The binder covers a mostly helical surface of a bacterial nucleoside 2-deoxyribosyltransferase, where nonpolar side chains lie among charged ones and loops form the edges. Every structure and every change in binding described here comes from computation, not from experiment.

Target sequence: MKSIKPPQKVDFAKARNTLFLAGAIDNGAADPWQKQIEEALADRDVTILNPRRDDWDPTWEASTNNKSFVEQVNWELDGMENAETILFYFPANSKAPITLLELGLYGTPQKGVIFCPDAFWRSGNVQIVAKRRGVPLYKDHNEFVEAIIGLFPAAP

Starting binder, an 85-residue minibinder: GLAEFLKSANLSAEDKNFIREYFNFKYKSREMIEYEQEHGKTPSAEELAAVVAFMEAEEAEFYEEFLAILEANGYTEADVYAYFN

This is the structural model for those sequences.
């Protein structure tokens, strides 16, 4: 498993078995969901695009005048457009409005896989979108993780 | 900008986080939609219109709560934008 984080560039012409982690970036969590996914895939032949950078400053201004913000957004757009697989992670305890927007833009049956528990506040909307588009959706975290592991071959 | 307002503001940590999330949604969603409108590659025009409608509805809900937080704490929207010059 390889993990690539912004602003590190990805050569999509050479990268194989690419997976983008779409979901809320939590501030200050000791064991963030992105890390749990990376640990679960440690023995798999996968290149993970992980937008949760270790040096992220939650006080950074979200504006087109903030070079770090613009760089982050462009990295994420390029990643979701070019990755072979996008997982959409919906936590029970947040609104995740950007992740909903990303699902709307990039959630396709060819690329998308969704974790969305019933407790997520917009779970009904996510379920309808997933069913209509044919995107796999998992409500149980363990089933989701097992499904993601099964998408990628064992590392050589 | 917003970071300067929030640093000086007498607001709870929860209210500051909400305001950061509002501004993050506002600017990020617009950047993402503008990118897709200019490139037109994915999604379809119908799918993009639905995403724009969702974005507008979410932003309106965020904005109303943003204003409610400001009012409850003795601020106005103008107080915030004074830091943007």

The binder meets this surface mainly through its second and third helices. Each mutant carries one mutation in the binder and is compared with the template, the best design up to that point.

Q: Is the E31D mutant predicted to bind worse than the template?

A: Yes, worse. In the binder's second helix, E31 rests against the target's V73, whereas the shorter aspartate only grazes T64, F69 and V73. Binder K28 also loses touch with target F69, and binder P43 with target L105. Aspartate probably offers too little nonpolar surface for this patch, so the template keeps E31.

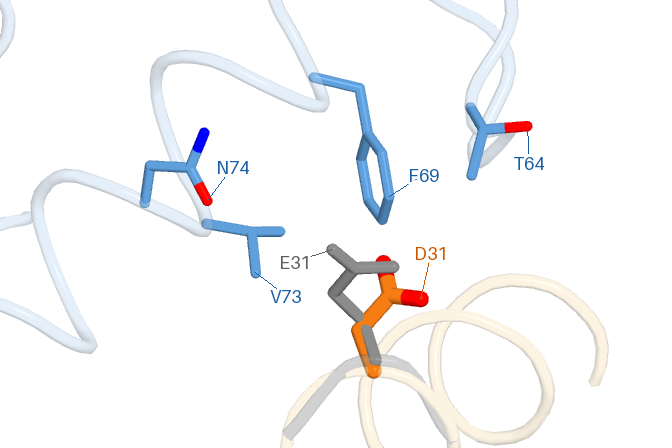
E31D is shown with target T64, F69, V73 and N74, with the old side chain in gray, the new one in orange and the target's residues in blue. Each close-up shows one of several predicted models, with close polar atoms joined by dashes; the text goes by what most predictions agree on, which may be fewer bonds.

Q: Up, down or flat: where does R20I send predicted binding?

A: Flat. R20, in the second helix, just brushes the target's P58, while isoleucine settles against P58 and T59. The added contact brings no evident benefit, perhaps because it lies at the rim of the site. R20 stays.

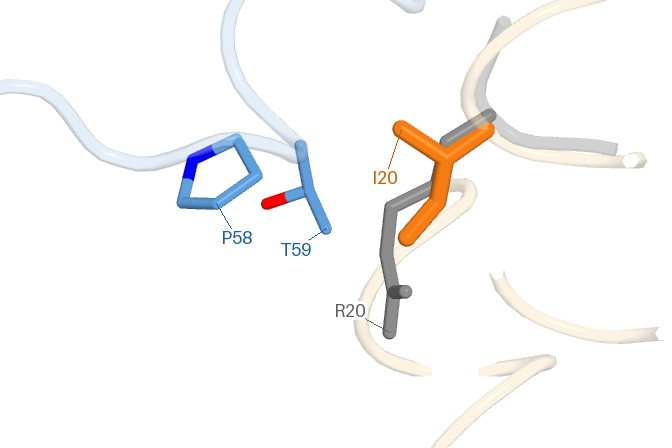
R20I is shown beside target P58 and T59.

Q: Relative to the template, is F23I modelled as a tighter or a looser binder?

A: Looser. Phenylalanine and isoleucine both make only glancing contact with the target's A62, so the contacts do not explain the loss. The ring may help support the binder's own fold around the second helix. F23 is retained.

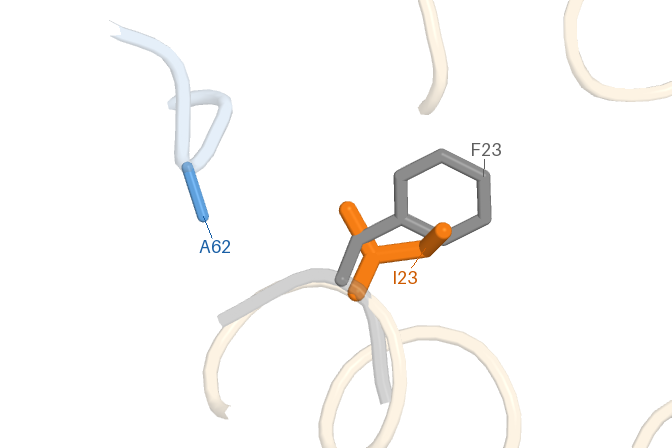
F23I is shown near target A62.

Q: Does the Y27F mutant gain or lose computed affinity?

A: Neither; it is about the same. Either ring at this second-helix position lies against the target's A62, S63 and F69, which suggests that the tyrosine hydroxyl contributes little. The template keeps Y27.

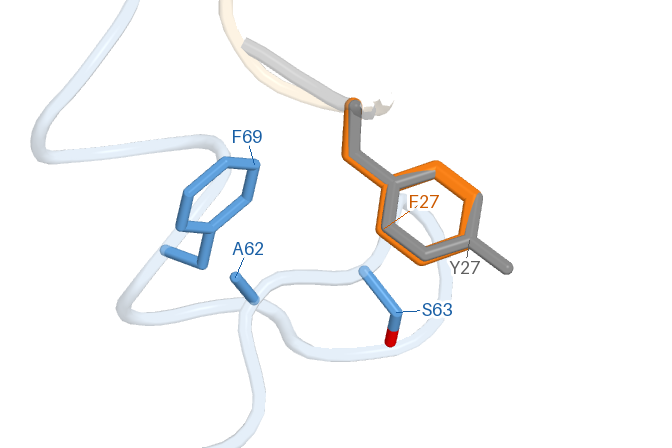
Y27F is shown with target A62, S63 and F69.

Q: Is F84K expected to keep, gain or lose binding?

A: It is likely to keep it. F84, in the loop at the binder's end, scarcely reaches the target's E61, and lysine finds no lasting partner despite that nearby acid. Binder E31 also slips off target V73, without apparent cost. Position 84 seems peripheral, and the mutation is not carried forward.

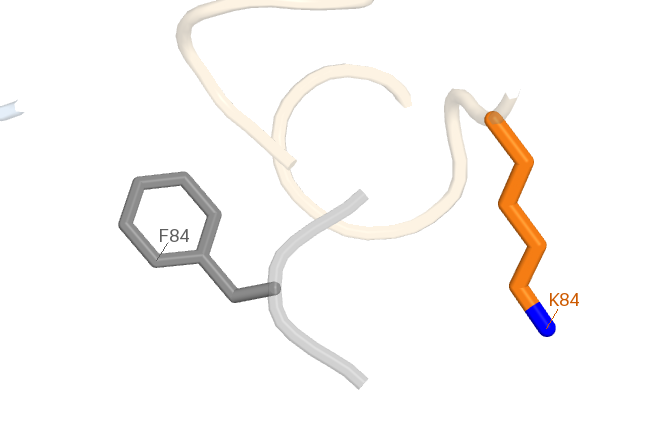
F84K is shown with the old binder laid onto the new pose and no target residue close enough to draw.

Q: How would you describe the predicted impact of E36V on binding?

A: Positive. E36, in the second helix, leans on the target's L105 and Y106 and hydrogen-bonds to Y106, but it also holds a negative charge close to the target's E81. Valine gives up the hydrogen bond and still touches L105 and Y106. Relief from charge repulsion, together with a nonpolar side chain against nonpolar neighbors, plausibly outweighs the lost bond. This mutant becomes the template.

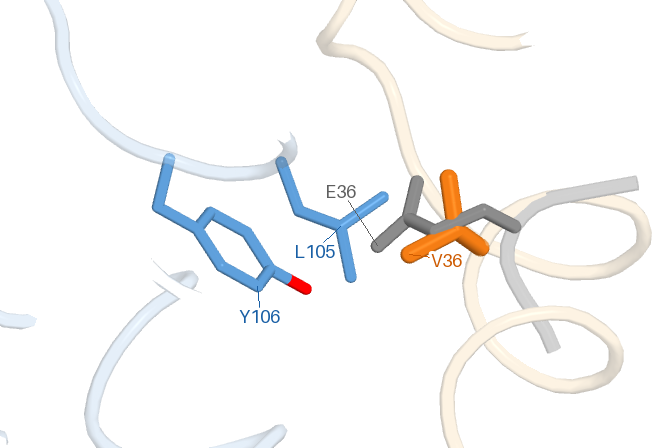
E36V is shown against target L105 and Y106.

Q: Does E31M bind worse than the new template in the predictions?

A: No, it binds better. Where glutamate rests only on the target's V73, methionine spreads across T64, F69, V70 and V73. Elsewhere, binder T42 gains a hydrogen bond to the backbone of target L105, while binder K28 leaves target F69. A long, flexible, uncharged side chain appears to suit this largely hydrophobic patch, consistent with the setback from short, charged aspartate. E31M joins E36V in the template.

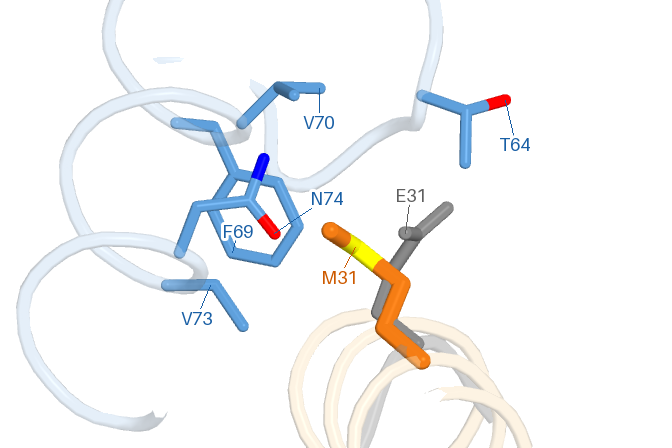
E31M is shown among target T64, F69, V70, V73 and N74.

Q: Does computed binding go up, go down or stay flat with F25L?

A: It stays flat. Leucine at this second-helix position covers the target's P97 and I98, just as phenylalanine does. Other contacts are reshuffled: binder I33 and M55 reach target L101 as binder V51 leaves it, for example, and binder M32 trades target L105 for V73. Nonpolar bulk seems sufficient here, with or without a ring. F25 remains.

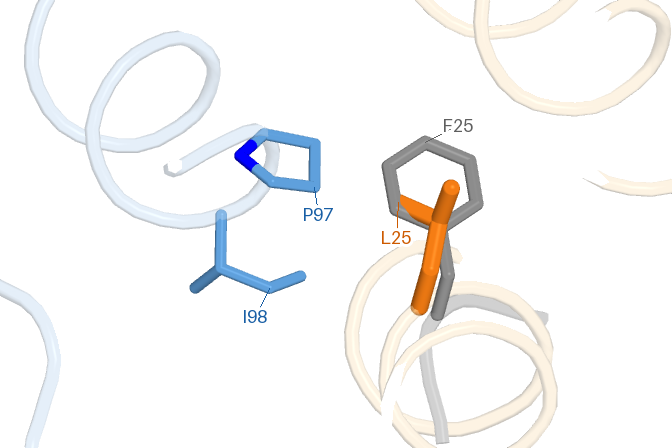
F25L is shown against target P97 and I98.

Q: Is M31F predicted to bind more tightly or more loosely than the template?

A: Neither; the two are comparable. Phenylalanine keeps methionine's contacts with the target's T64, V70 and V73, gives up F69 and reaches N74 and L77. Among other shifts, binder K28 regains target F69 and binder Y35 loses a hydrogen bond to target D78. The patch apparently accepts more than one shape of large hydrophobic side chain. The template keeps M31.

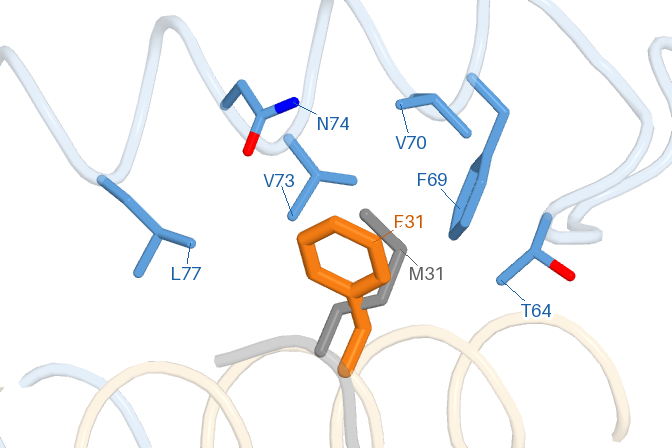
M31F is shown with target T64, F69, V70, V73, N74 and L77.

Q: Is E47L modelled as gaining or losing affinity for the target?

A: It loses affinity. E47, in the binder's third helix, lies along the target's R133 and forms a salt bridge with it. Leucine cannot pair with that charge and only skims G104 and R133. In the adjoining binder loop, T42 and P43 also lose their hold on target L105. The missing salt bridge is a likely cause, and E47 stays.

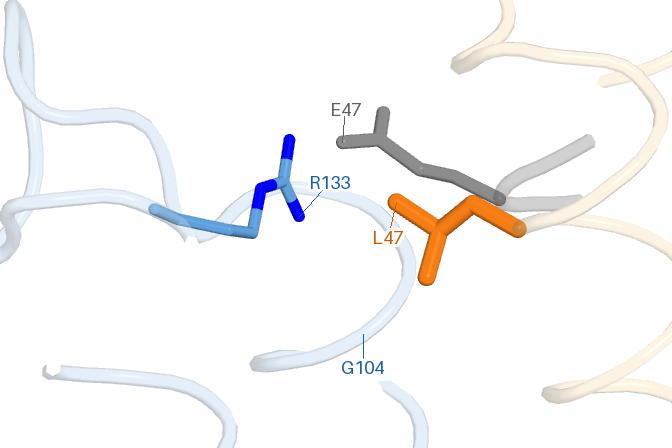
E47L is shown near target G104 and R133.

Q: Should we expect T42A to keep, gain or lose binding?

A: It is expected to keep it. T42, in the loop between the second and third helices, hydrogen-bonds to the backbone of the target's L105 and touches T108. Alanine makes no persistent contact, so these interactions seem dispensable, perhaps because water can satisfy the polar groups about as well. The template is unchanged.

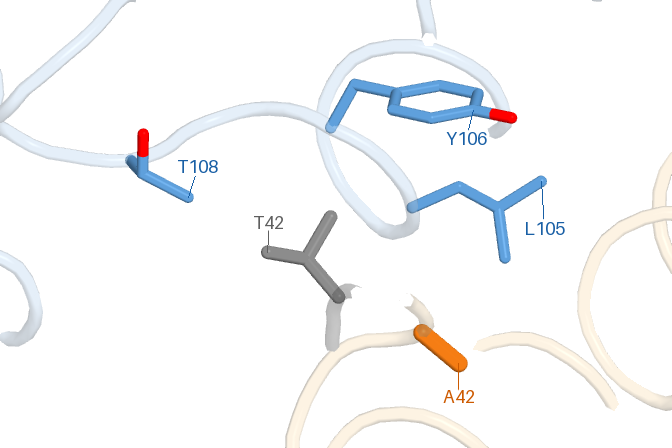
T42A is shown with target L105, Y106 and T108.

Q: What is the predicted impact of Y27F now that the template carries V36 and M31?

A: Negligible, most likely. The ring again meets the target's A62, S63 and F69 with or without its hydroxyl, even with methionine a helical turn away. Y27 is kept.

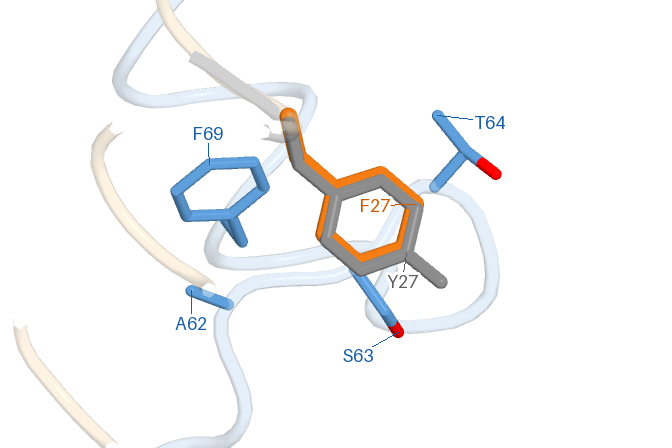
Y27F is shown with target A62, S63, T64 and F69.

Q: Is the K28R mutant computed to bind worse than the template?

A: No, they are comparable. From the second helix, K28 runs along the target's V73 and I98 and forms a salt bridge with E76. Arginine does the same and also touches F69. Meanwhile binder M32 gains target I98, and binder M31 loses target T64. Either long, positive side chain seems able to fill this role, and K28 stays.

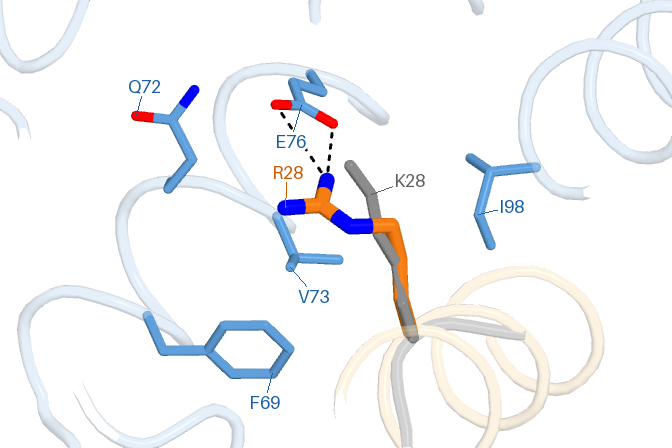
K28R is shown among target F69, Q72, V73, E76 and I98.

Q: Up, down or flat: how does predicted binding respond to V51F?

A: Down, and by a lot. V51, in the third helix, nestles against the target's L101, G104 and L105. Phenylalanine still touches the leucines but no longer G104. Binder F25 and K28 pick up contacts, yet binder V36 leaves target Y106, T42 loses its hydrogen bond, and E47 no longer lies along target R133. Glycine lets a small side chain approach the target helix closely, and a bulky ring probably pries the surfaces apart. The template keeps V51.

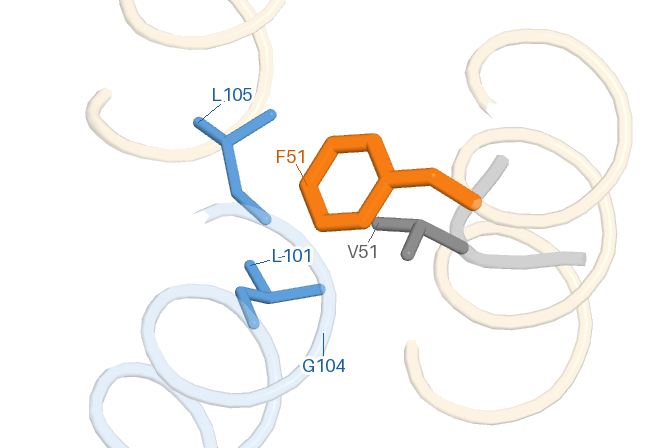
V51F is shown against target L101, G104 and L105.

Q: Compared with the template, is F54M a tighter or a looser binder in the predictions?

A: Neither; it is about level. Methionine at this third-helix position covers the target's L100 and L101 as phenylalanine does. Binder M55 gains target L101, while binder M31 loses target T64. Hydrophobic cover seems to matter more than aromatic character, and F54 remains.

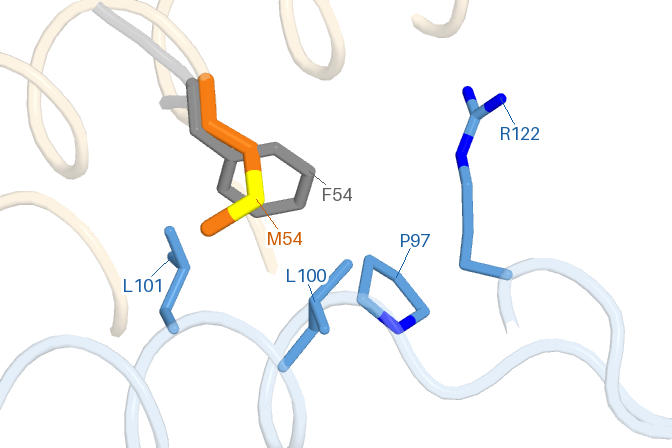
F54M is shown with target P97, L100, L101 and R122.

Q: Does the E47K mutant gain or lose predicted affinity?

A: It loses affinity. Lysine replaces the salt bridge to the target's R133 with a positive charge close to that arginine. Binder Y35 gains contact with target D78, and binder T42 loses its hydrogen bond to target L105. Since T42A shows that bond can be spared, the results with both leucine and lysine point to a need for negative charge at position 47. E47 is retained.

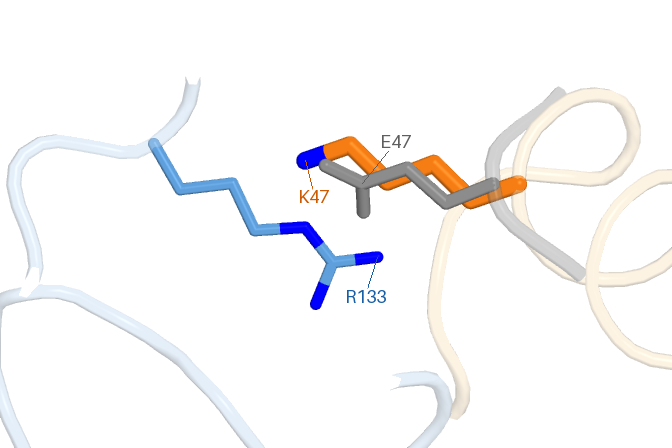
E47K is shown beside target R133.

The best design overall carries E36V and E31M, and it is predicted to bind far better than the starting binder, with a confidently modelled interface.

Final binder: GLAEFLKSANLSAEDKNFIREYFNFKYKSRMMIEYVQEHGKTPSAEELAAVVAFMEAEEAEFYEEFLAILEANGYTEADVYAYFN

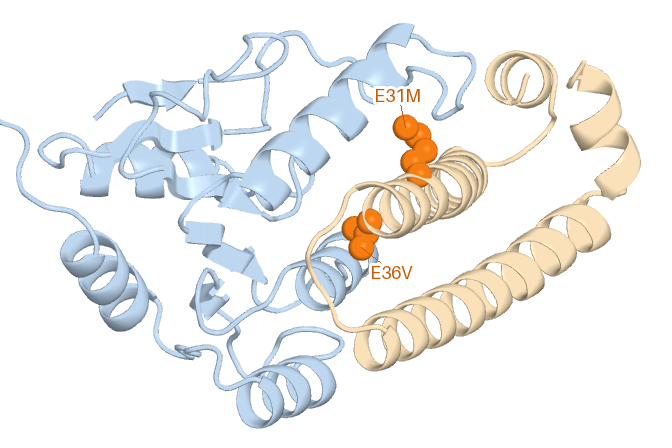
The whole final complex is shown with the target in pale blue, the binder in pale orange and the side chains that differ from the start as orange spheres.

For this target, the predictions favor a hydrophobic center with matched charges around it. Binder position 31 does best with a large nonpolar side chain, methionine or phenylalanine, over the target's V70 and V73. Position 36 prefers valine to glutamate against target L105 and Y106, and position 51 suits a compact side chain opposite G104. Positions 25 and 54 accept aromatic or aliphatic cover for the target stretch from P97 to L101, and position 27 takes either tyrosine or phenylalanine against F69. Binder M32, Y35, E58, E61 and F62 also contribute contacts in the model, but are untested.

Among the charges, the predictions favor glutamate at binder position 47 facing target R133, and accept lysine or arginine at 28 facing target E76. Positions 20, 42 and 84 tolerate the substitutions tried. The changes they discourage are a bulky ring at 51, aspartate at 31, isoleucine in place of F23, loss of the acid at 47, and like charges placed next to the target's E81 or R133.